Engineer: The target is a bacterial protein annotated as a predicted transcriptional regulator, possibly one domain of it: MYFDQKEFGKRLKEIRMVHGLTQEKLAEELNISWDHLSKIERGARSCSIDLLIAISGYFGVSTDYLLTGKEMSKERNRILSVIRDLTEIAQSL

The starting antibody Fv has a heavy chain (HC) and a light chain (LC), each numbered sequentially: VH: QVQLQESGPGLVKPSETLSLTCTVSGGSISNNYSSWIRQPPGKGLEWIGYIFVGRLIKYNPSLKSRVTISVDTAKNQFSLNLNSVTAADTAVYYCARDTFEDISFPYYVRIMDVWGQGTPVTVSS VL: DIVMTQSPLSLPVTPGEPASMSCRSSQSLLGIDGNTRLDWYLQKPGQSPQLLIYLASTRFSGVSDRFSGSGSGTNFTLKISRVEAEDVGVYYCMQLSPSSATFGPGTKVDIK

Here is the predicted structure of the unmutated complex.
Amino acid sequence: MYFDQKEFGKRLKEIRMVHGLTQEKLAEELNISWDHLSKIERGARSCSIDLLIAISGYFGVSTDYLLTGKEMSKERNRILSVIRDLTEIAQSL
Amino acid sequence: QVQLQESGPGLVKPSETLSLTCTVSGGSISNNYSSWIRQPPGKGLEWIGYIFVGRLIKYNPSLKSRVTISVDTAKNQFSLNLNSVTAADTAVYYCARDTFEDISFPYYVRIMDVWGQGTPVTVSS
Amino acid sequence: DIVMTQSPLSLPVTPGEPASMSCRSSQSLLGIDGNTRLDWYLQKPGQSPQLLIYLASTRFSGVSDRFSGSGSGTNFTLKISRVEAEDVGVYYCMQLSPSSATFGPGTKVDIK
Repeated sequence: MYFDQKEFGKRLKEIRMVHGLTQEKLAEELNISWDHLSKIERGARSCSIDLLIAISGYFGVSTDYLLTGKEMSKERNRILSVIRDLTEIAQSL
Repeated sequence: QVQLQESGPGLVKPSETLSLTCTVSGGSISNNYSSWIRQPPGKGLEWIGYIFVGRLIKYNPSLKSRVTISVDTAKNQFSLNLNSVTAADTAVYYCARDTFEDISFPYYVRIMDVWGQGTPVTVSS
Repeated sequence: DIVMTQSPLSLPVTPGEPASMSCRSSQSLLGIDGNTRLDWYLQKPGQSPQLLIYLASTRFSGVSDRFSGSGSGTNFTLKISRVEAEDVGVYYCMQLSPSSATFGPGTKVDIK
């Protein structure tokens, strides 16, 4: 799994624009500088974990989506399902 | 199970500061919206404001000039200060917190599902 | 600022019969995810508010299926299929957003 800083910035920009917010307004809401938000959206800077949580809570959007663009819990659930099946086979021997 | 309990003085003199604390038990205060709501006698519910991760802070515009909400993660508490009170601030004060419910990836919703029992505050000479 | 209104403000009910109440918002509560963020609360006499319905129509965990919510945009309805004595109290609708929370004035439900 890789963090793509440019794709993160693109997803954040898209969410912001759908909500009708300027960079300046969103920066104010998140209590960060306009410059910092601009750099994050362009992929020139990563965001802190605290800021990621604030972004997720502000928009009601999962951190999995913000970080990766996909639902990581599906992959974990698939792995857990395979483990359960193997466990059942072992117990029937 | 998460429980919220308001505490503070039940009587405050006019022009003074009302200070209340909400203590959270059975769960962490971190990464949850922490809210204050009040209800004057015989009247409806009025949202006061919230704080989230120490970064997102919003107040009811009618109270914004007088209100401060803060969090103390070490004590698992959040607080309300309301300055320059008058008789109009007499109410039952509730603390509440939101949880996040999944809906459809990537979205989830805040629901204000955990409330304290409320603490009555009277503003009187 | 979003204004929430409710009607009726007082609703006398007969046990065993259905009841219905309305909520209206001054702006659409439809989110970008297609869900309408309108919640319903019941405050029984002497108690804290308790969540009944969220997203206009989703029952909260443990809430009786006698309660149902409907509506979208700006007009919402809460229905009780068969009123019981424990349903007495004040019902509030609420919008919850990143910028604010706004309660309606409440519908007081009493037994006739």

Analyst: Every structure and binding effect here is predicted, not measured.

Engineer: What do HC L56I and LC I32M do to the strength of the complex?

Analyst: They are predicted to weaken it, so the starting Fv remains the working design. In CDR-H2, HC Leu56 rests against target Leu30, Ala54 and Tyr58, and isoleucine, branching nearer the backbone, loses Leu30. In CDR-L1, methionine keeps the contacts with target Val18 and His19. The lost packing may matter, but neither mutation is isolated.

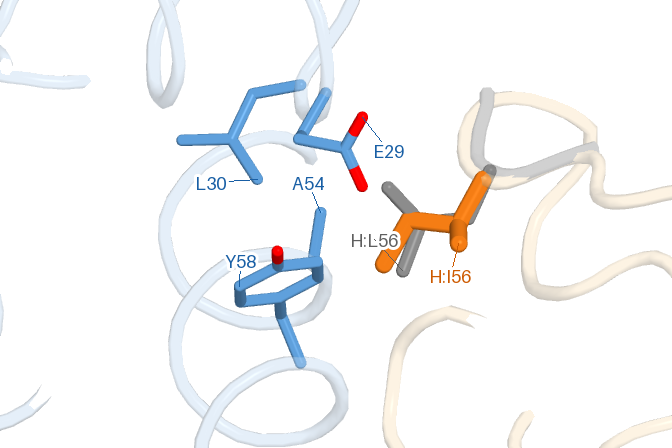
HC L56I beside target Leu30, Ala54 and Tyr58, with the old side chain gray, the new one orange and target residues blue. Throughout, dashed lines are the polar contacts of just the one model drawn; the text goes by what most predictions agree on, which may be fewer bonds.

Engineer: I'm worried HC L56I with HC F105V might wreck binding. Should I be?

Analyst: Yes, predicted binding worsens sharply. HC Phe105, in CDR-H3, lies against target Tyr65, Lys70 and Glu71, a span valine probably cannot cover. This mutant cannot be placed reliably, but its steeper fall with the same L56I suggests the ring matters.

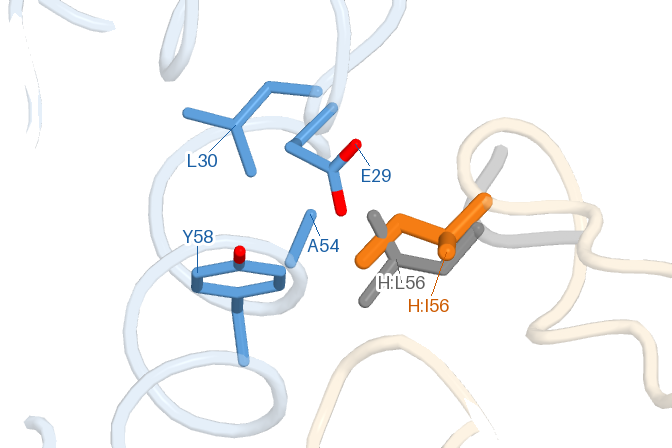
HC L56I near target Glu29, Leu30, Ala54 and Tyr58.

Engineer: What verdict would you give HC P106W with LC P98Y?

Analyst: Unfavourable; modelled binding goes down. HC Pro106 touches target Val61 and Tyr65 and forms a backbone hydrogen bond with Ser62, while LC Pro98, in CDR-L3, meets target Tyr58. The new contacts are uncertain, but replacing rigid prolines with bulky aromatics may reshape both loops.

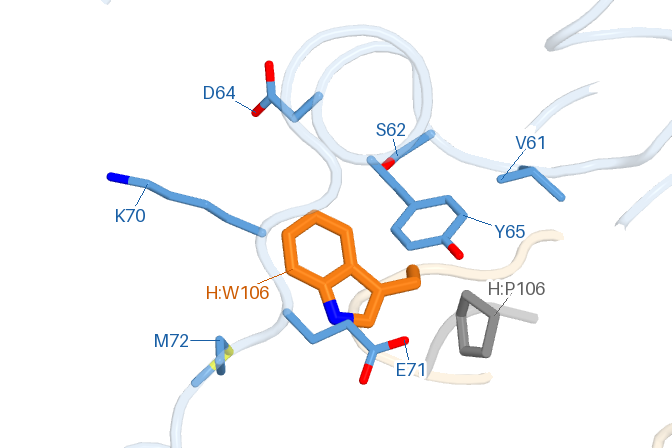
HC P106W with target Val61, Ser62 and Tyr65.

Engineer: Can the mutant with HC N31H and HC L56F out-bind the working design?

Analyst: No, it is predicted to fall far short. HC Asn31, in CDR-H1, sits against target Ile53. Rings may fit poorly there or in HC Leu56's hydrophobic niche, though no dependable structure shows this.

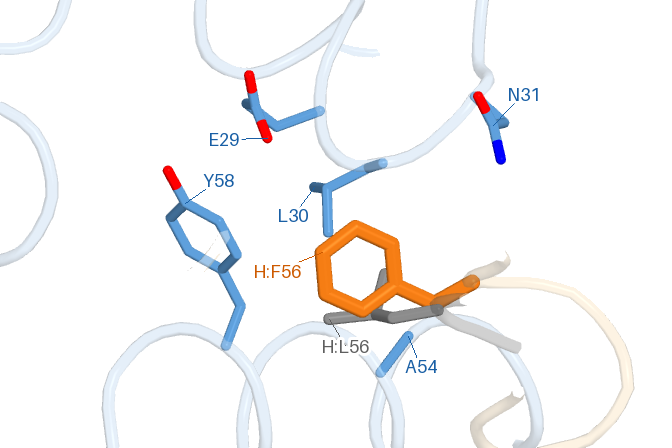
HC L56F among target Leu30, Ala54 and Tyr58.

Engineer: How do HC K58I and LC I32S affect the thermodynamic favourability of binding?

Analyst: It drops steeply in the prediction. Isoleucine cannot keep HC Lys58's salt bridge to target Glu29, and serine offers target Val18 and His19 less nonpolar surface. Either could contribute, and the mutant's binding geometry is unresolved.

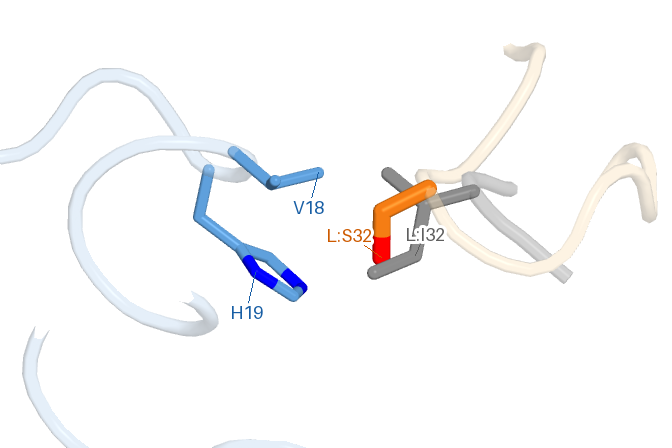
LC I32S beside target Val18 and His19.

Engineer: Can you tell me whether HC R55S with HC Y108G damages the interface?

Analyst: Yes, binding is expected to suffer badly. HC Arg55 hydrogen-bonds to the backbone of target Leu30 and leans on Leu30 and Leu51. HC Tyr108 hydrogen-bonds to target Ser56 and Gly60 and covers Gly60, Val61 and Ser62. No trustworthy arrangement emerges, but such small replacements presumably surrender much of that packing.

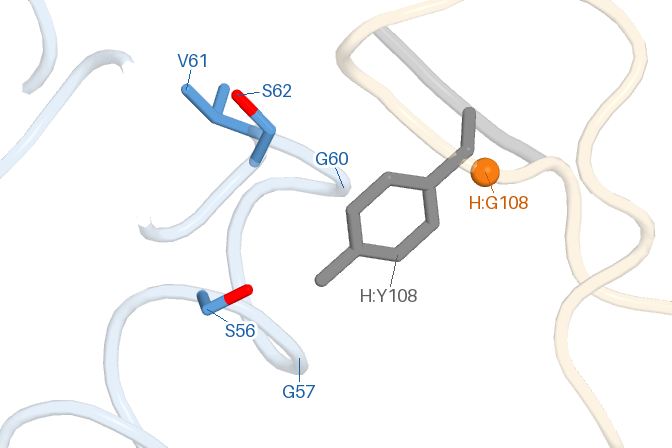
HC Y108G laid onto the earlier design's pose, with target Ser56, Gly60, Val61 and Ser62.

Engineer: What do HC L56V and LC I32L do to the complex?

Analyst: They greatly weaken predicted binding. The new contacts are unclear. Valine is shorter than leucine and may miss target Leu30, as isoleucine does, while the LC leucine's effect beside target Val18 and His19 cannot be separated out.

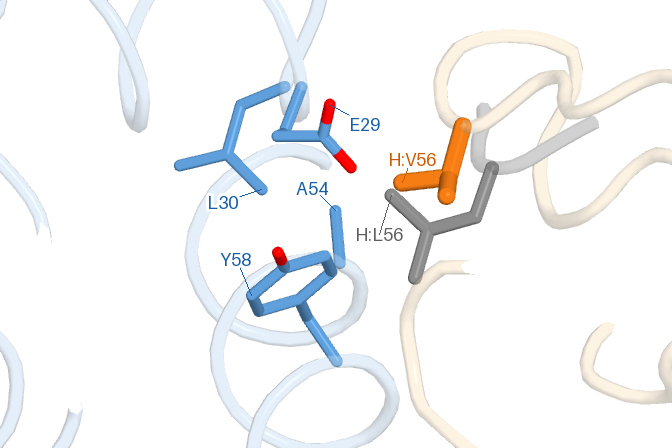
HC L56V near target Leu30, Ala54 and Tyr58.

Engineer: Should I worry about HC F52I with HC F100L?

Analyst: Yes, computed binding is much worse. HC Phe52 covers target Ile53, Ala54 and Gly57, and HC Phe100 also meets Gly57. Alanine and glycine leave a shallow helix surface that may suit flat rings better than branched chains, although the mutant's placement is uncertain.

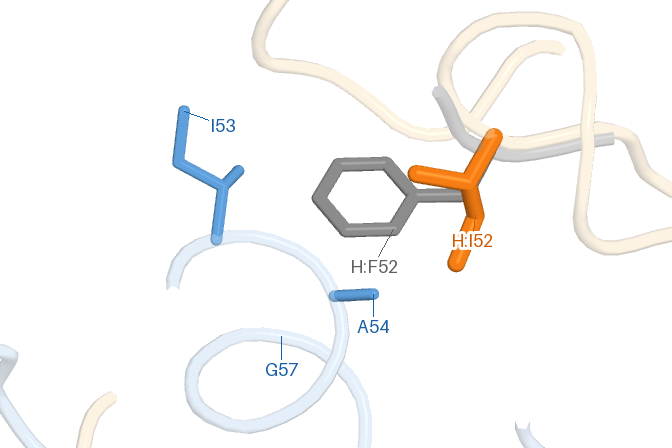
HC F52I laid onto the earlier design's pose, with target Ile53, Ala54 and Gly57.

Engineer: What is your verdict on HC Y108F with LC I32V?

Analyst: Favourable; predicted binding goes up, and this becomes the working design. Lacking the hydroxyl, HC Phe108 loses the hydrogen bonds to target Ser56, but keeps its packing and its backbone bond to Gly60, and adds contact with Gly57. LC Val32 still touches target Val18 and His19. The Ser56 bonds look dispensable, though either mutation could supply the gain.

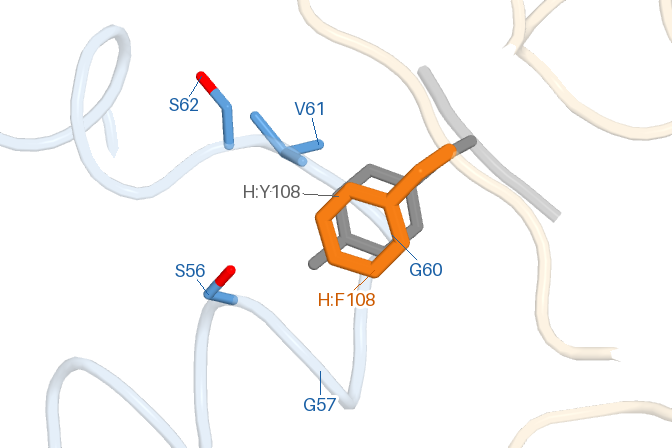
HC Y108F with target Ser56, Gly57, Gly60, Val61 and Ser62.

Engineer: Can HC N31L with HC L56W out-bind that design?

Analyst: No, it is expected to trail far behind. HC Asn31 now only grazes target Ile53, whereas HC Leu56 still nestles among target Leu30, Ala54 and Tyr58. Tryptophan may be too large there, but the modelled complex is too uncertain to tell.

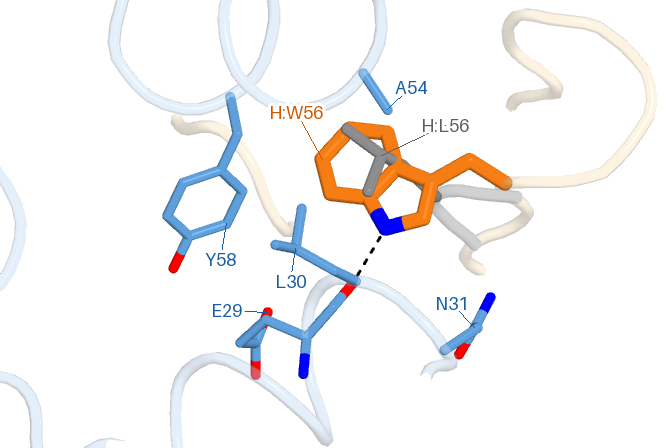
HC L56W among target Leu30, Ala54 and Tyr58.

Engineer: How does the favourability of binding respond to HC F52R with HC F105Y?

Analyst: It falls a long way in the prediction. HC Arg52 merely brushes target Ile53 and Gly57, where the ring sits snugly, and target Ala54 loses contact with both this position and HC Val53. HC Tyr105 gains hydrogen bonds to target Asp64 and the backbones of Tyr65 and Lys70. Those apparently cannot offset placing a charge on a nonpolar patch.

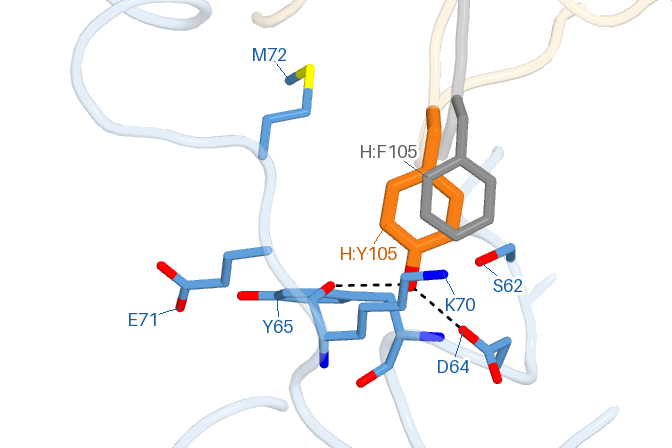
HC F105Y near target Asp64, Tyr65 and Lys70, with the old binder laid onto the new pose.

Engineer: Does HC Y107F with LC V32L damage the interface?

Analyst: Yes, modelled binding suffers. HC Phe107 touches target Val61 as the tyrosine does, and LC Leu32 retains target Val18 and His19. The contacts do not explain the decline.

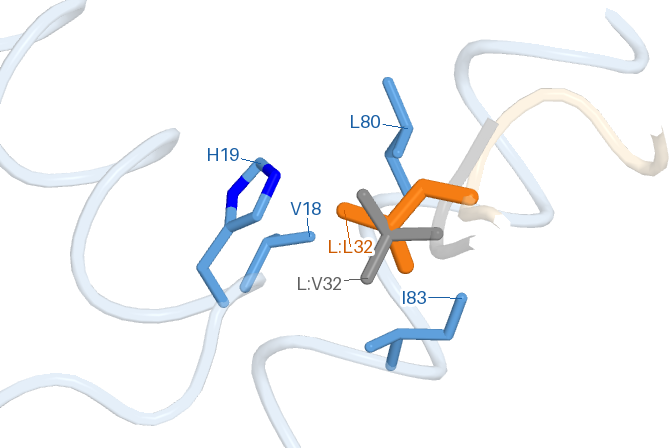
LC V32L near target Val18 and His19, with the old binder laid onto the new pose.

Engineer: What do HC P106T and HC F108W do to binding strength?

Analyst: They are predicted to reduce it severely. The backbone bonds to target Ser62 and Gly60 survive, but HC Thr106 loses target Val61, and HC Trp108 stops packing against target Gly57, Gly60 and Val61. HC Phe105 also trades target Tyr65 for Met72. Backbone pairing seems insufficient without close side-chain fit.

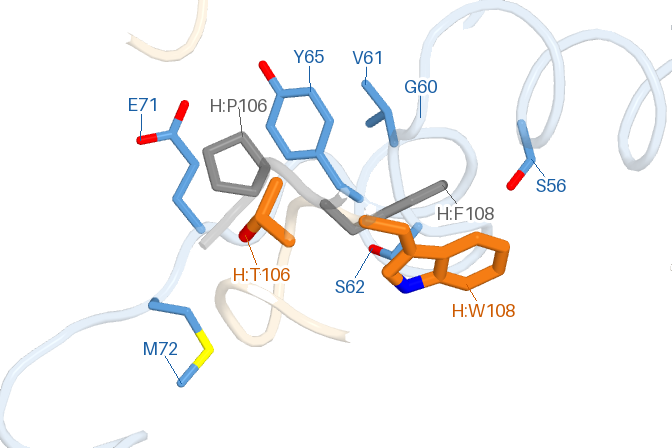
HC F108W and HC P106T with target Gly60, Val61, Ser62, Tyr65 and Met72.

Engineer: Should I be worried about HC E101I with LC S99R?

Analyst: No, predicted binding improves, and both join the working design. Neither glutamate nor isoleucine at HC 101, in CDR-H3, contacts the target steadily. LC Ser99 skims target Glu29, whereas arginine sits near target Lys25, normally a repulsive pairing. These contacts leave the gain unexplained. Both mutations make the binder more positive, but any benefit from that is conjecture.

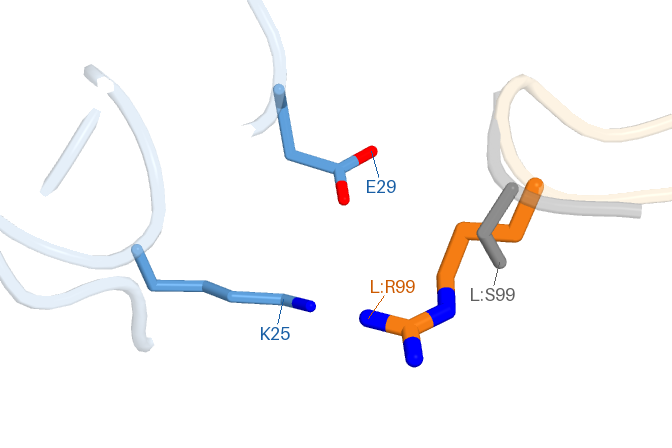
LC S99R beside target Lys25 and Glu29.

Engineer: What verdict would you give HC N31L with HC R55I?

Analyst: Strongly unfavourable; computed binding drops, so the working design stands. HC Leu31 keeps target Ile53. HC Arg55 now hydrogen-bonds to the backbone of target Asn31, and isoleucine loses that bond while exchanging target Leu51 for Asp50. The binder shifts, and HC Tyr33 loses its packing against target Gly57. Arginine's reach and polar tip may help anchor the loop.

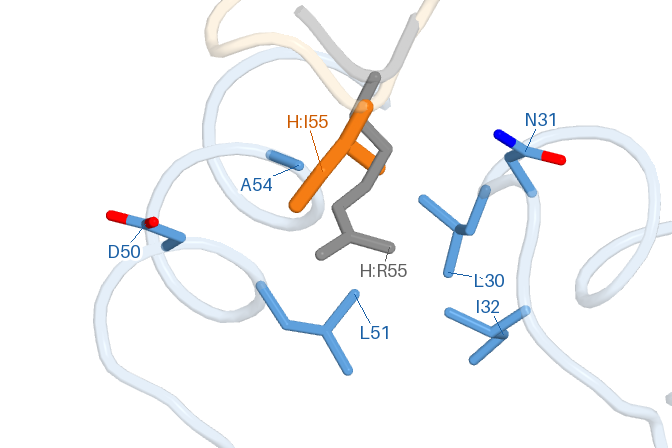
HC R55I with target Leu30, Asn31, Asp50, Leu51 and Ala54.

Engineer: Which design is best overall?

Analyst: The one carrying HC E101I, HC Y108F, LC I32V and LC S99R. It is predicted to bind far better than the start, with moderate confidence in its interface: VH: QVQLQESGPGLVKPSETLSLTCTVSGGSISNNYSSWIRQPPGKGLEWIGYIFVGRLIKYNPSLKSRVTISVDTAKNQFSLNLNSVTAADTAVYYCARDTFIDISFPYFVRIMDVWGQGTPVTVSS VL: DIVMTQSPLSLPVTPGEPASMSCRSSQSLLGVDGNTRLDWYLQKPGQSPQLLIYLASTRFSGVSDRFSGSGSGTNFTLKISRVEAEDVGVYYCMQLSPRSATFGPGTKVDIK

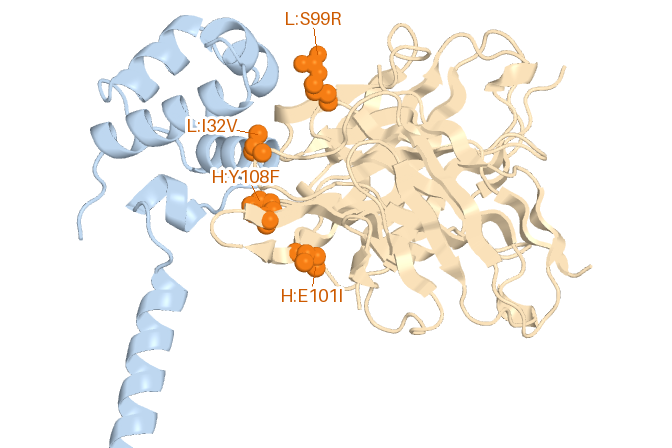
The whole final complex, with the target pale blue, the binder pale orange and the mutated side chains as orange spheres.

Engineer: What does this target want from a binder?

Analyst: The predictions favor close packing by CDR-H2 and CDR-H3, though paired mutations make each residue's role an inference. Around target Leu30 and the helix from Ile53 to Tyr58, that means HC Phe52's flat ring, HC Leu56's particular shape and HC Arg55's long hydrogen-bond donor, with HC Lys58 bridging to target Glu29. From target Gly60 to Tyr65, it means an aromatic at HC 105, proline at HC 106 and phenylalanine at HC 108, combining packing with backbone hydrogen bonds.

They also favor LC Val32 alongside HC Phe108, and HC Ile101 together with LC Arg99. They disfavor mutants that reshape HC Leu56, shorten HC Arg55, replace HC Phe52 with a branched or charged residue, give up HC Pro106, or put glycine or tryptophan at HC 108.